# Minibinder design against the YeeJ Big-1 domain

The target was the Big-1 domain of the inverse autotransporter adhesin YeeJ from Escherichia coli O157:H7.

Target sequence: QVTLNIPAQQVVTNNSDSVQLTATVKDPSNHPVAGITVNFTMPQDVAANFTLENNGIAITQANGEAHVTLKGKKAGTHTVTATLGNNNASDAQPVTFV

Starting binder sequence: SEEEKLEEFKEELKKYLEQDNYEEFEKVLAEKAKDLIREYGLMAVLQVLFSLAEEFAGSEEKLNELQKGIKRLNEIQEEVKEEENQ

Predicted structure:
């Protein structure tokens, strides 16, 4: 199971301010799972307006969390998706740029 | 064979991770990844590191090194693109 967490704060569209995206991966017993590859993506129609650290790829650590930073220059609320590389599990959350 | 080269790359990287020899791990990446990316594509080479991340899930230090490796592979892919455009 994967849970995407995005801070509620608004991010400025100057392509310098950033927001940290966090994906938390847990097994069915609710224990964190390390060593899992997570792919963070932006919607295809706006992806060129945003920059994801490492092309959105991060590995979960001992606490089950994988992190990437996101910057962008297109205002609005966009859906970010975190997808696990070893199965179909995903989660999606809005991020707001002003 | 093509898969044999990627498996040899994986086993060499794995050896250095098991030895806590991160200098040689990074050196092998820097020396060999570009040609492997040209021959098999970025994703095939990344999947080597993804597999190692699952094998070394018990070591935060080794997972951090593998995360650095992913960053390096993305940088090398950009180098390959620039060289092909010249």
């Amino acid at each position: 199971q994967v849970t995407l967490n995005i801070p509620a704060q608004q991010v400025v569209t100057n392509n310098s301010d950033s927001v940290q995206l966090t994906a938390t991966v847990k097994d069915p017993s609710n224990h964190p799972v390390a060593g899992i590859t997570v792919n963070f993506t932006m919607p295809q129609d706006v992806a060129a307006n945003f920059t994801l650290e490492n092309n959105g790829i991060a590995i979960t650590q001992a606490n089950g969390e994988a992190h990437v930073t996101l910057k962008g220059k297109k205002a609005g609320t966009h859906t970010v998706t975190a997808t696990l590389g070893n199965n179909n599990a995903s989660d999606a959350q809005p991020v707001t740029f002003v | 064979s093509e898969e044999e080269k990627l498996e040899e790359f994986k086993e060499e990287l794995k050896k250095y991770l098991e030895q806590d020899n991160y200098e040689e791990f990074e050196k092998v990446l820097a020396e060999k990844a570009k040609d492997l990316i040209r021959e098999y594509g970025l994703m095939a080479v990344l999947q080597v590191l993804f597999s190692l991340a699952e094998e070394f899930a018990g070591s935060e230090e080794k997972l951090n090194e593998l995360q650095k490796g992913i960053k390096r592979l993305n940088e090398i892919q950009e180098e390959v693109k620039e060289e092909e455009n010249q």

Every structure and binding effect described here was predicted by computation, not measured.

## Trial 1: positions 2 and 74

The starting binder received two mutations, E to K at position 2 and N to F at position 74. E2, in helix 1, had no stable contact with the target, while N74, in helix 4, hydrogen-bonded to target N55.

The variant was a better predicted binder and became the working design. F74 lay against target N54, N55 and I57, and K2 made no lasting contact. Binder E60 gained contact with target A62, and the binder's N64 formed a backbone hydrogen bond to target Q61. The broad ring plausibly offered more than the polar bond it replaced, although neither mutation was tested alone.

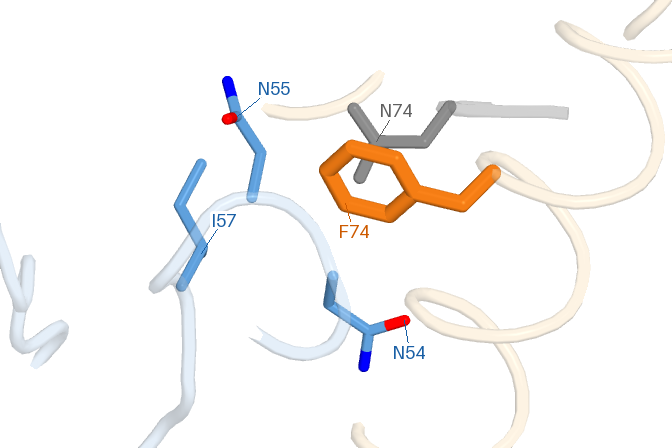
N to F at binder position 74 beside target N54, N55 and I57, with the old side chain gray, the new one orange and target residues blue. Each close-up shows one of several predicted models, with close polar atoms joined by dashes; only those that persist from model to model count as bonds in the text.

## Trial 2: position 74

The mutation was F to T at position 74, replacing the ring that rested on target N54, N55 and I57.

Predicted affinity was lower, so F74 stayed. T74 still met both target asparagines but no longer reached I57, and the new contacts of binder E60 and N64 disappeared. Threonine probably covered too little of this patch.

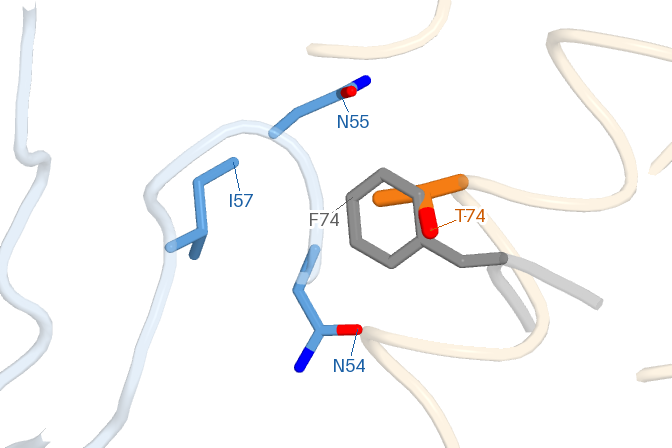
F to T at binder position 74, with target N54, N55 and I57.

## Trial 3: position 53

In helix 3, the binder's A53 sat against target G35 and I59. It was mutated from A to V at position 53.

This was predicted to diminish binding sharply and was dropped. V53 touched the same residues, but binder A57, L63 and Q67 lost their packing against target A34, Q61 and I59, respectively. Glycine has no side chain, so a helix can approach it closely, and valine's extra methyl groups may have wedged the surfaces apart.

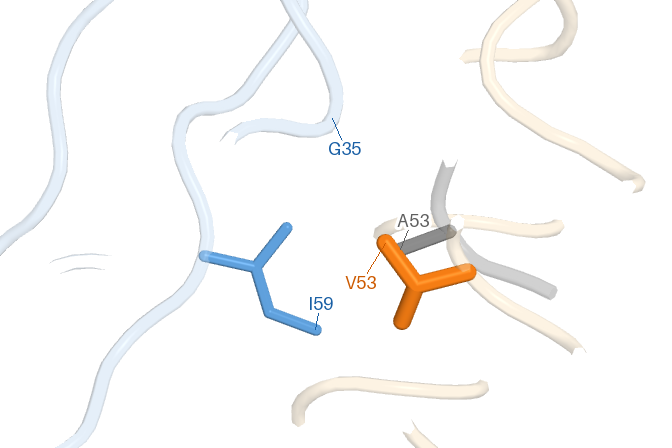
A to V at binder position 53, with target G35 and I59.

## Trial 4: position 53

The same alanine, facing target G35 and I59, underwent A to N at position 53.

The result was a much poorer predicted binder, and A53 was retained. The complex could not be modelled reliably, leaving the new contacts unknown. Asparagine likely brought too much bulk to a tight spot, along with an amide that would be costly to bury.

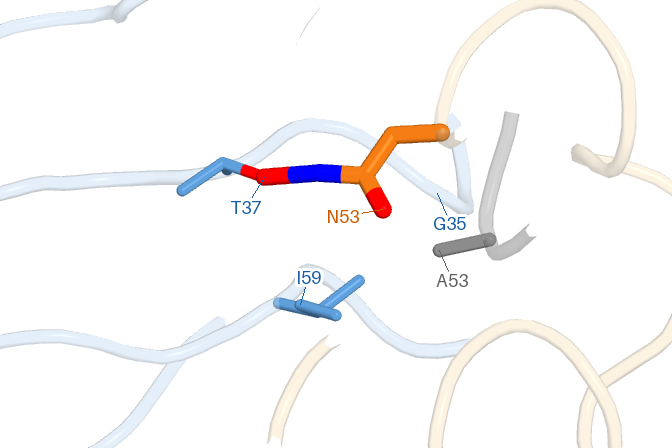
A to N at binder position 53, with target G35, T37 and I59.

## Trial 5: positions 57 and 67

This trial combined A to E at position 57 with Q to L at position 67. The binder's A57, in a loop, touched target A34. Its Q67, in helix 4, lay along target A58 and I59 and hydrogen-bonded to the I59 backbone.

The pair scored far below the working design and was discarded. No dependable binding arrangement emerged. Leucine cannot make glutamine's side-chain hydrogen bond, and glutamate put a charge by a small nonpolar residue, so either could have been responsible.

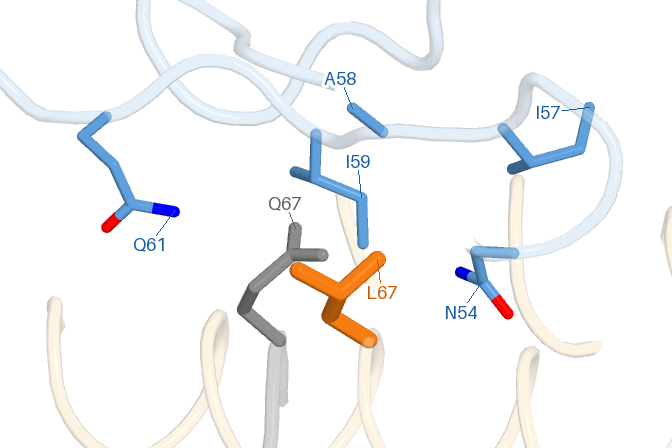
Q to L at binder position 67, with target N54, I57, A58, I59 and Q61.

## Trial 6: positions 53 and 57

Two binder alanines changed, A to W at position 53 and A to P at position 57. The first had contacted target G35 and I59, and the second target A34.

Together they were predicted to be very harmful, and neither was kept. The binder's placement became uncertain. Tryptophan probably could not fit where valine had already fared badly, though proline may also have distorted the loop.

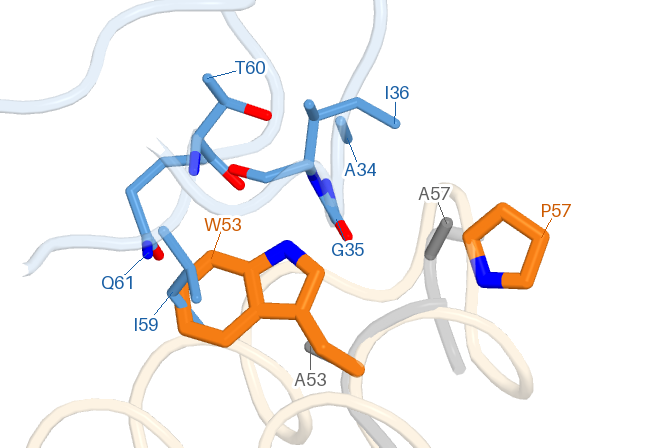
A to W at binder position 53 and A to P at position 57, laid onto the earlier design's pose near target A34, G35 and I59.

## Trial 7: position 74

The binder's F74, in contact with target N54, N55 and I57, was the site of F to V at position 74.

This variant scored below the working design and was set aside. Like threonine, valine met the target asparagines but missed I57, and binder E60 and N64 again lost their contacts. Since valine is nonpolar, the shared result suggested that size or shape mattered more than polarity.

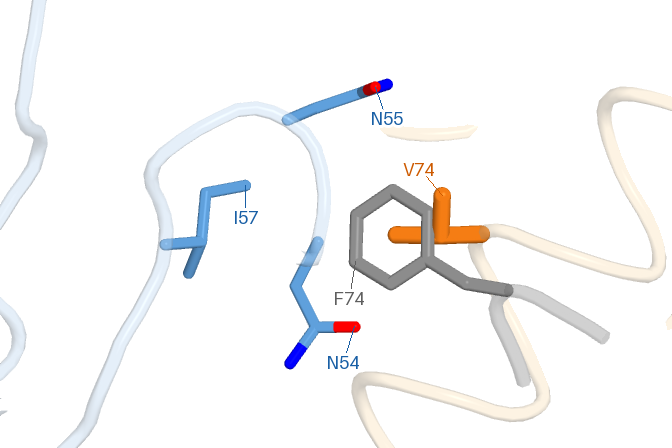
F to V at binder position 74, with target N54, N55 and I57.

## Trial 8: positions 63 and 70

Helix 4 received L to Q at position 63 and I to F at position 70. L63 had nestled against target G35 and Q61, and I70 against target I59.

Predicted affinity was far lower, and the working design stood. The model gave no trustworthy placement. Glutamine may have weakened a nonpolar contact, or phenylalanine may have crowded target I59, but the effects could not be separated.

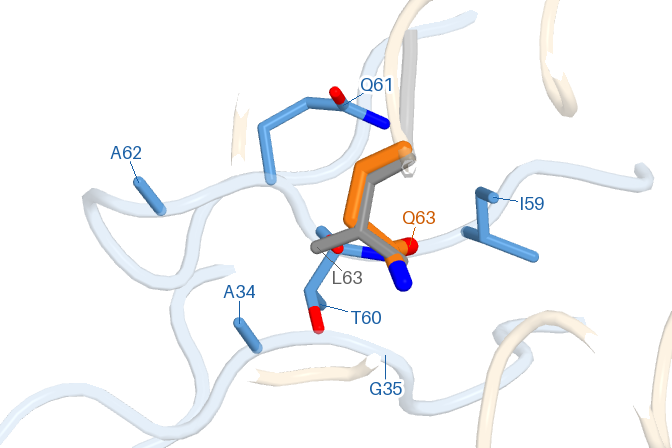
L to Q at binder position 63, laid onto the earlier design's pose near target G35, I59 and Q61.

## Trial 9: positions 53 and 67

The mutations were A to S at position 53 and Q to Y at position 67. Binder A53 had touched target G35 and I59, while binder Q67 had contacted target A58 and I59 and bonded to the latter's backbone.

The combination was predicted to diminish binding greatly and was not adopted. How the variant would sit on the target was unclear. Serine is only a little larger than alanine, so the bulky tyrosine was the likelier cause, though serine was never tried alone.

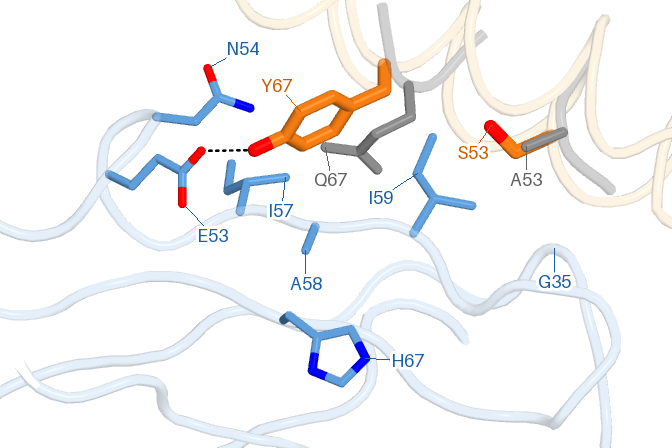
Q to Y at binder position 67 and A to S at position 53, with target G35, I57, A58 and I59.

## Trial 10: positions 63 and 74

Here L to I at position 63 accompanied F to Q at position 74. The leucine had rested on target G35 and Q61, and the phenylalanine on target N54, N55 and I57.

This made a far poorer predicted binder, so both mutations were dropped. I63 touched target I59 instead, Q74 reached only target N55, and binder E60 and N64 lost their contacts. Isoleucine branches closer to the backbone than leucine, and that shape change may have compounded the loss of the ring.

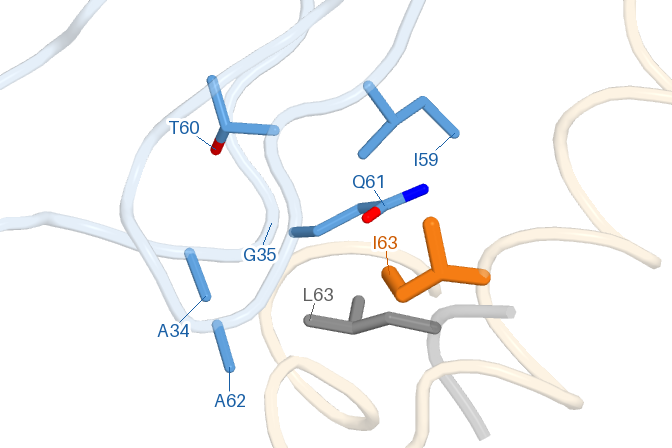
L to I at binder position 63, with target G35, I59 and Q61.

## Trial 11: position 64

The single mutation was N to K at position 64, in helix 4, where the asparagine had a backbone hydrogen bond with target Q61.

It was predicted to boost binding and entered the working design. K64 preserved the bond, and neighboring binder L63 gained its own backbone hydrogen bond to target Q61. Lysine favors helices more than asparagine does and may have steadied this stretch, but no salt bridge appeared to explain the gain.

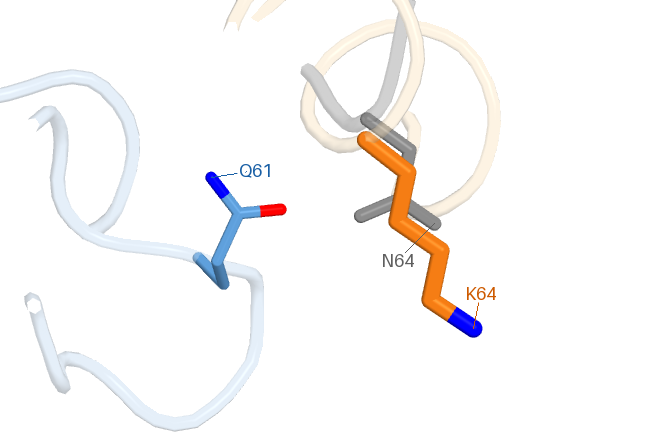
N to K at binder position 64, with target Q61.

## Trial 12: position 74

In the updated working design, binder F74 lay on target N54 and N55. The trial made F to I at position 74.

Isoleucine was predicted to be harmful, and phenylalanine remained. I74 touched the same asparagines, but binder L63 lost its bond to target Q61 and binder Q67 its packing on target I59. Even a sizeable aliphatic side chain apparently could not seat the helix as the flat ring did.

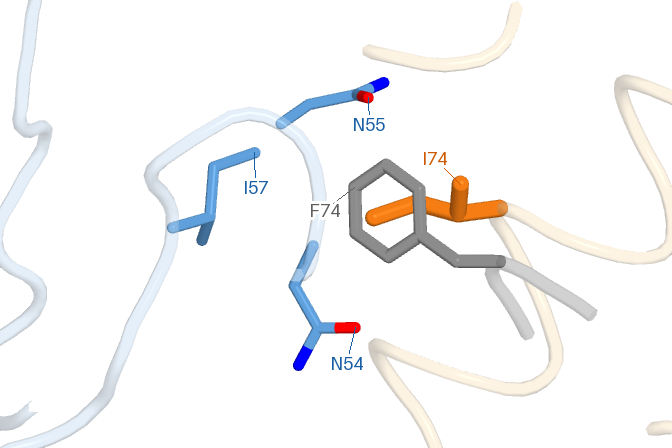
F to I at binder position 74, with target N54, N55 and I57.

## Trial 13: positions 60 and 74

This variant carried E to D at position 60 and F to S at position 74. Binder E60 had touched target A62, and binder F74 target N54 and N55.

Its predicted affinity was lower, and it went no further. D60 kept the contact with target A62, whereas S74 met only target N54. The loss fitted the pattern of smaller residues at position 74, although aspartate could have contributed.

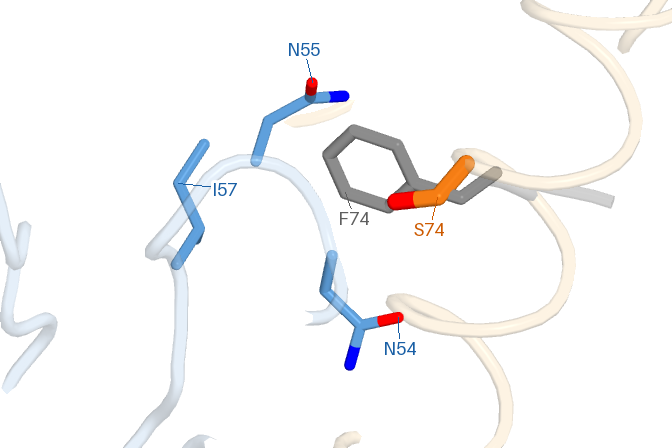
F to S at binder position 74, with target N54, N55 and I57.

## Trial 14: position 67

The mutation Q to M at position 67 replaced the glutamine that lay along target A58 and I59 and hydrogen-bonded to the I59 backbone.

It scored far below the working design, which kept Q67. M67 preserved the packing but not the hydrogen bond, and binder L63 also lost its bond to target Q61. Because methionine is similar in size, this pointed to glutamine's amide as the important feature.

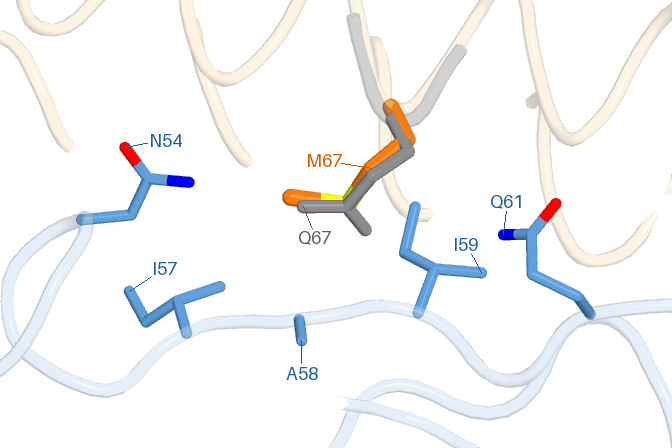
Q to M at binder position 67, with target N54, I57, A58, I59 and Q61.

## Trial 15: positions 46 and 64

The trial paired L to M at position 46 with K to H at position 64. L46, in helix 3, only grazed target I57, and K64 had a backbone hydrogen bond with target Q61.

The variant was a poorer predicted binder and was not carried forward. M46 had no consistent target contact. H64 kept its bond, but binder L63 lost its bond to target Q61 and binder Q67 its packing on target I59. Helix 4 may have shifted, though which mutation was responsible was unresolved.

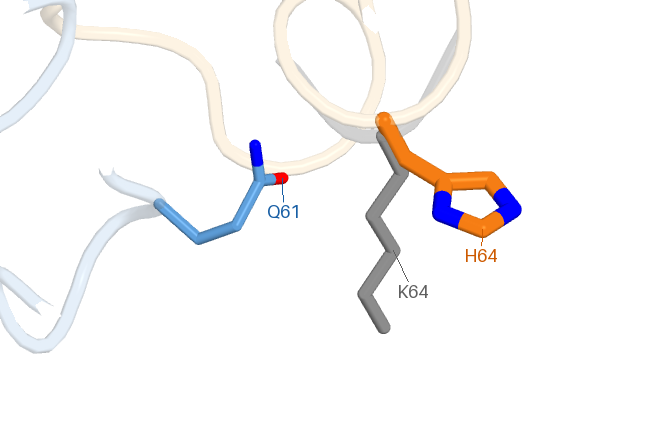
K to H at binder position 64, with target Q61.

## Trial 16: positions 50 and 71

The binder received F to L at position 50 and K to S at position 71. F50, in helix 3, had covered target T37 and I57, while K71, in helix 4, merely brushed target N54.

The pair was predicted to be helpful, and both mutations joined the working design. L50 kept the contact with target T37, binder L46 settled onto target I57, and S71 hydrogen-bonded to target N54. The smaller leucine may have made room for L46 while serine supplied a short polar link, but their separate contributions were unknown.

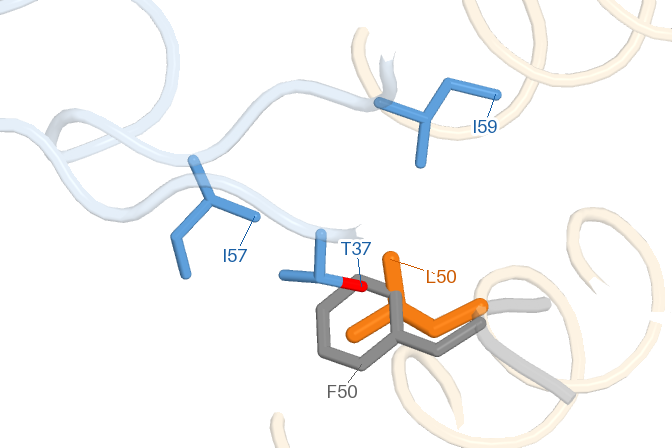
F to L at binder position 50, with target T37, I57 and I59.

## Trial 17: positions 63 and 66

The mutations were L to K at position 63 and L to E at position 66. Binder L63 had leaned on target Q61 and shared a backbone hydrogen bond with it, and binder L66 had been in marginal contact with target I59.

Predicted affinity was much lower, so both leucines stayed. No reliable model of the complex was obtained. Placing charges at these nonpolar positions may have disrupted the interface, the binder's own helix packing, or both.

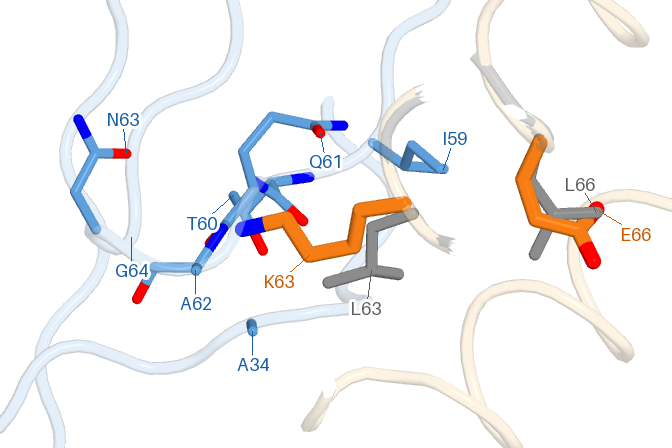
L to K at binder position 63 and L to E at position 66, laid onto the earlier design's pose near target A34, I59 and Q61.

## Trial 18: positions 57 and 64

This trial made A to S at position 57 and K to L at position 64. Binder A57 had touched target A34, and binder K64 had a backbone hydrogen bond with target Q61.

The pair was predicted to be harmless but brought no clear gain, so the working design was unchanged. S57 and L64 preserved those contacts. Serine is small, and leucine, like lysine, favors helices, which suggested that a positive charge at position 64 was not essential.

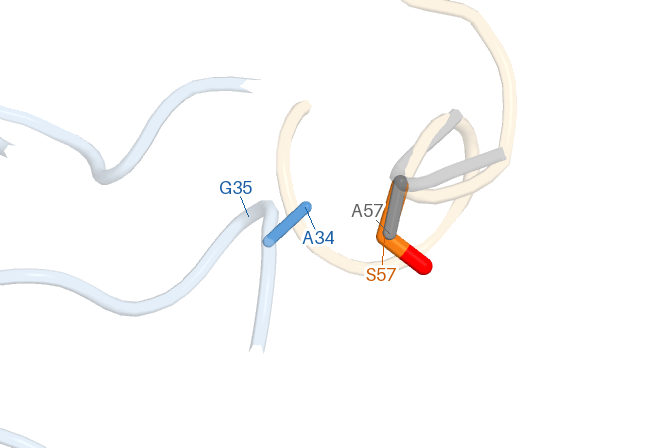
A to S at binder position 57, with target A34 and G35.

## The final design

The best design came from trial 16 and was a far better predicted binder than the start, with a confidently modelled interface. It carried E to K at position 2, F to L at position 50, N to K at position 64, K to S at position 71 and N to F at position 74.

Final binder sequence: SKEEKLEEFKEELKKYLEQDNYEEFEKVLAEKAKDLIREYGLMAVLQVLLSLAEEFAGSEEKLKELQKGISRLFEIQEEVKEEENQ

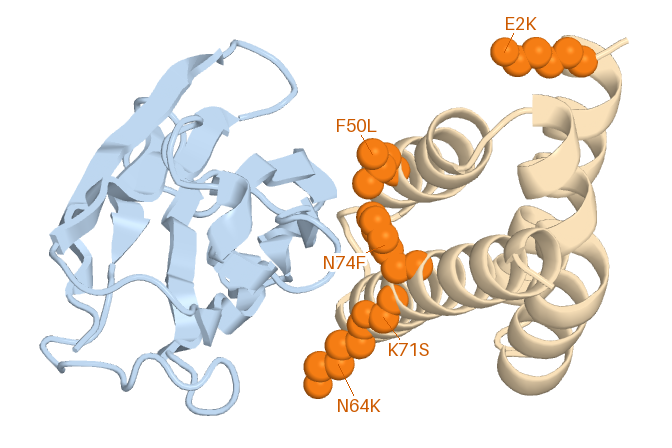
The whole final complex, with the target pale blue, the binder pale orange and side chains that differ from the start shown as orange spheres.

## What the target wants from a binder

The predictions favored binder helices 3 and 4 lying close against the target strands containing G35, T37 and I57 to Q61. The clearest needs were alanine at binder position 53, opposite target G35, and glutamine at position 67, bonding to the target I59 backbone. At position 74, aromatic phenylalanine over target N54 and N55 was preferred to every alternative tried.

With less direct evidence, they favored nonpolar binder L46, L50, L63 and I70 against target I57, T37, Q61 and I59, respectively. A small residue at binder position 57 suited target A34, and serine at 71 offered a hydrogen bond to target N54. Binder position 64 bonded through the backbone and appeared to accept helix-favoring lysine or leucine.

The predictions argued against adding bulk at binder position 53, removing the amide at 67 or giving up the ring at 74. Variants with charge or proline at 57, or with L63 replaced, also fared badly, although each carried another mutation that could share the blame.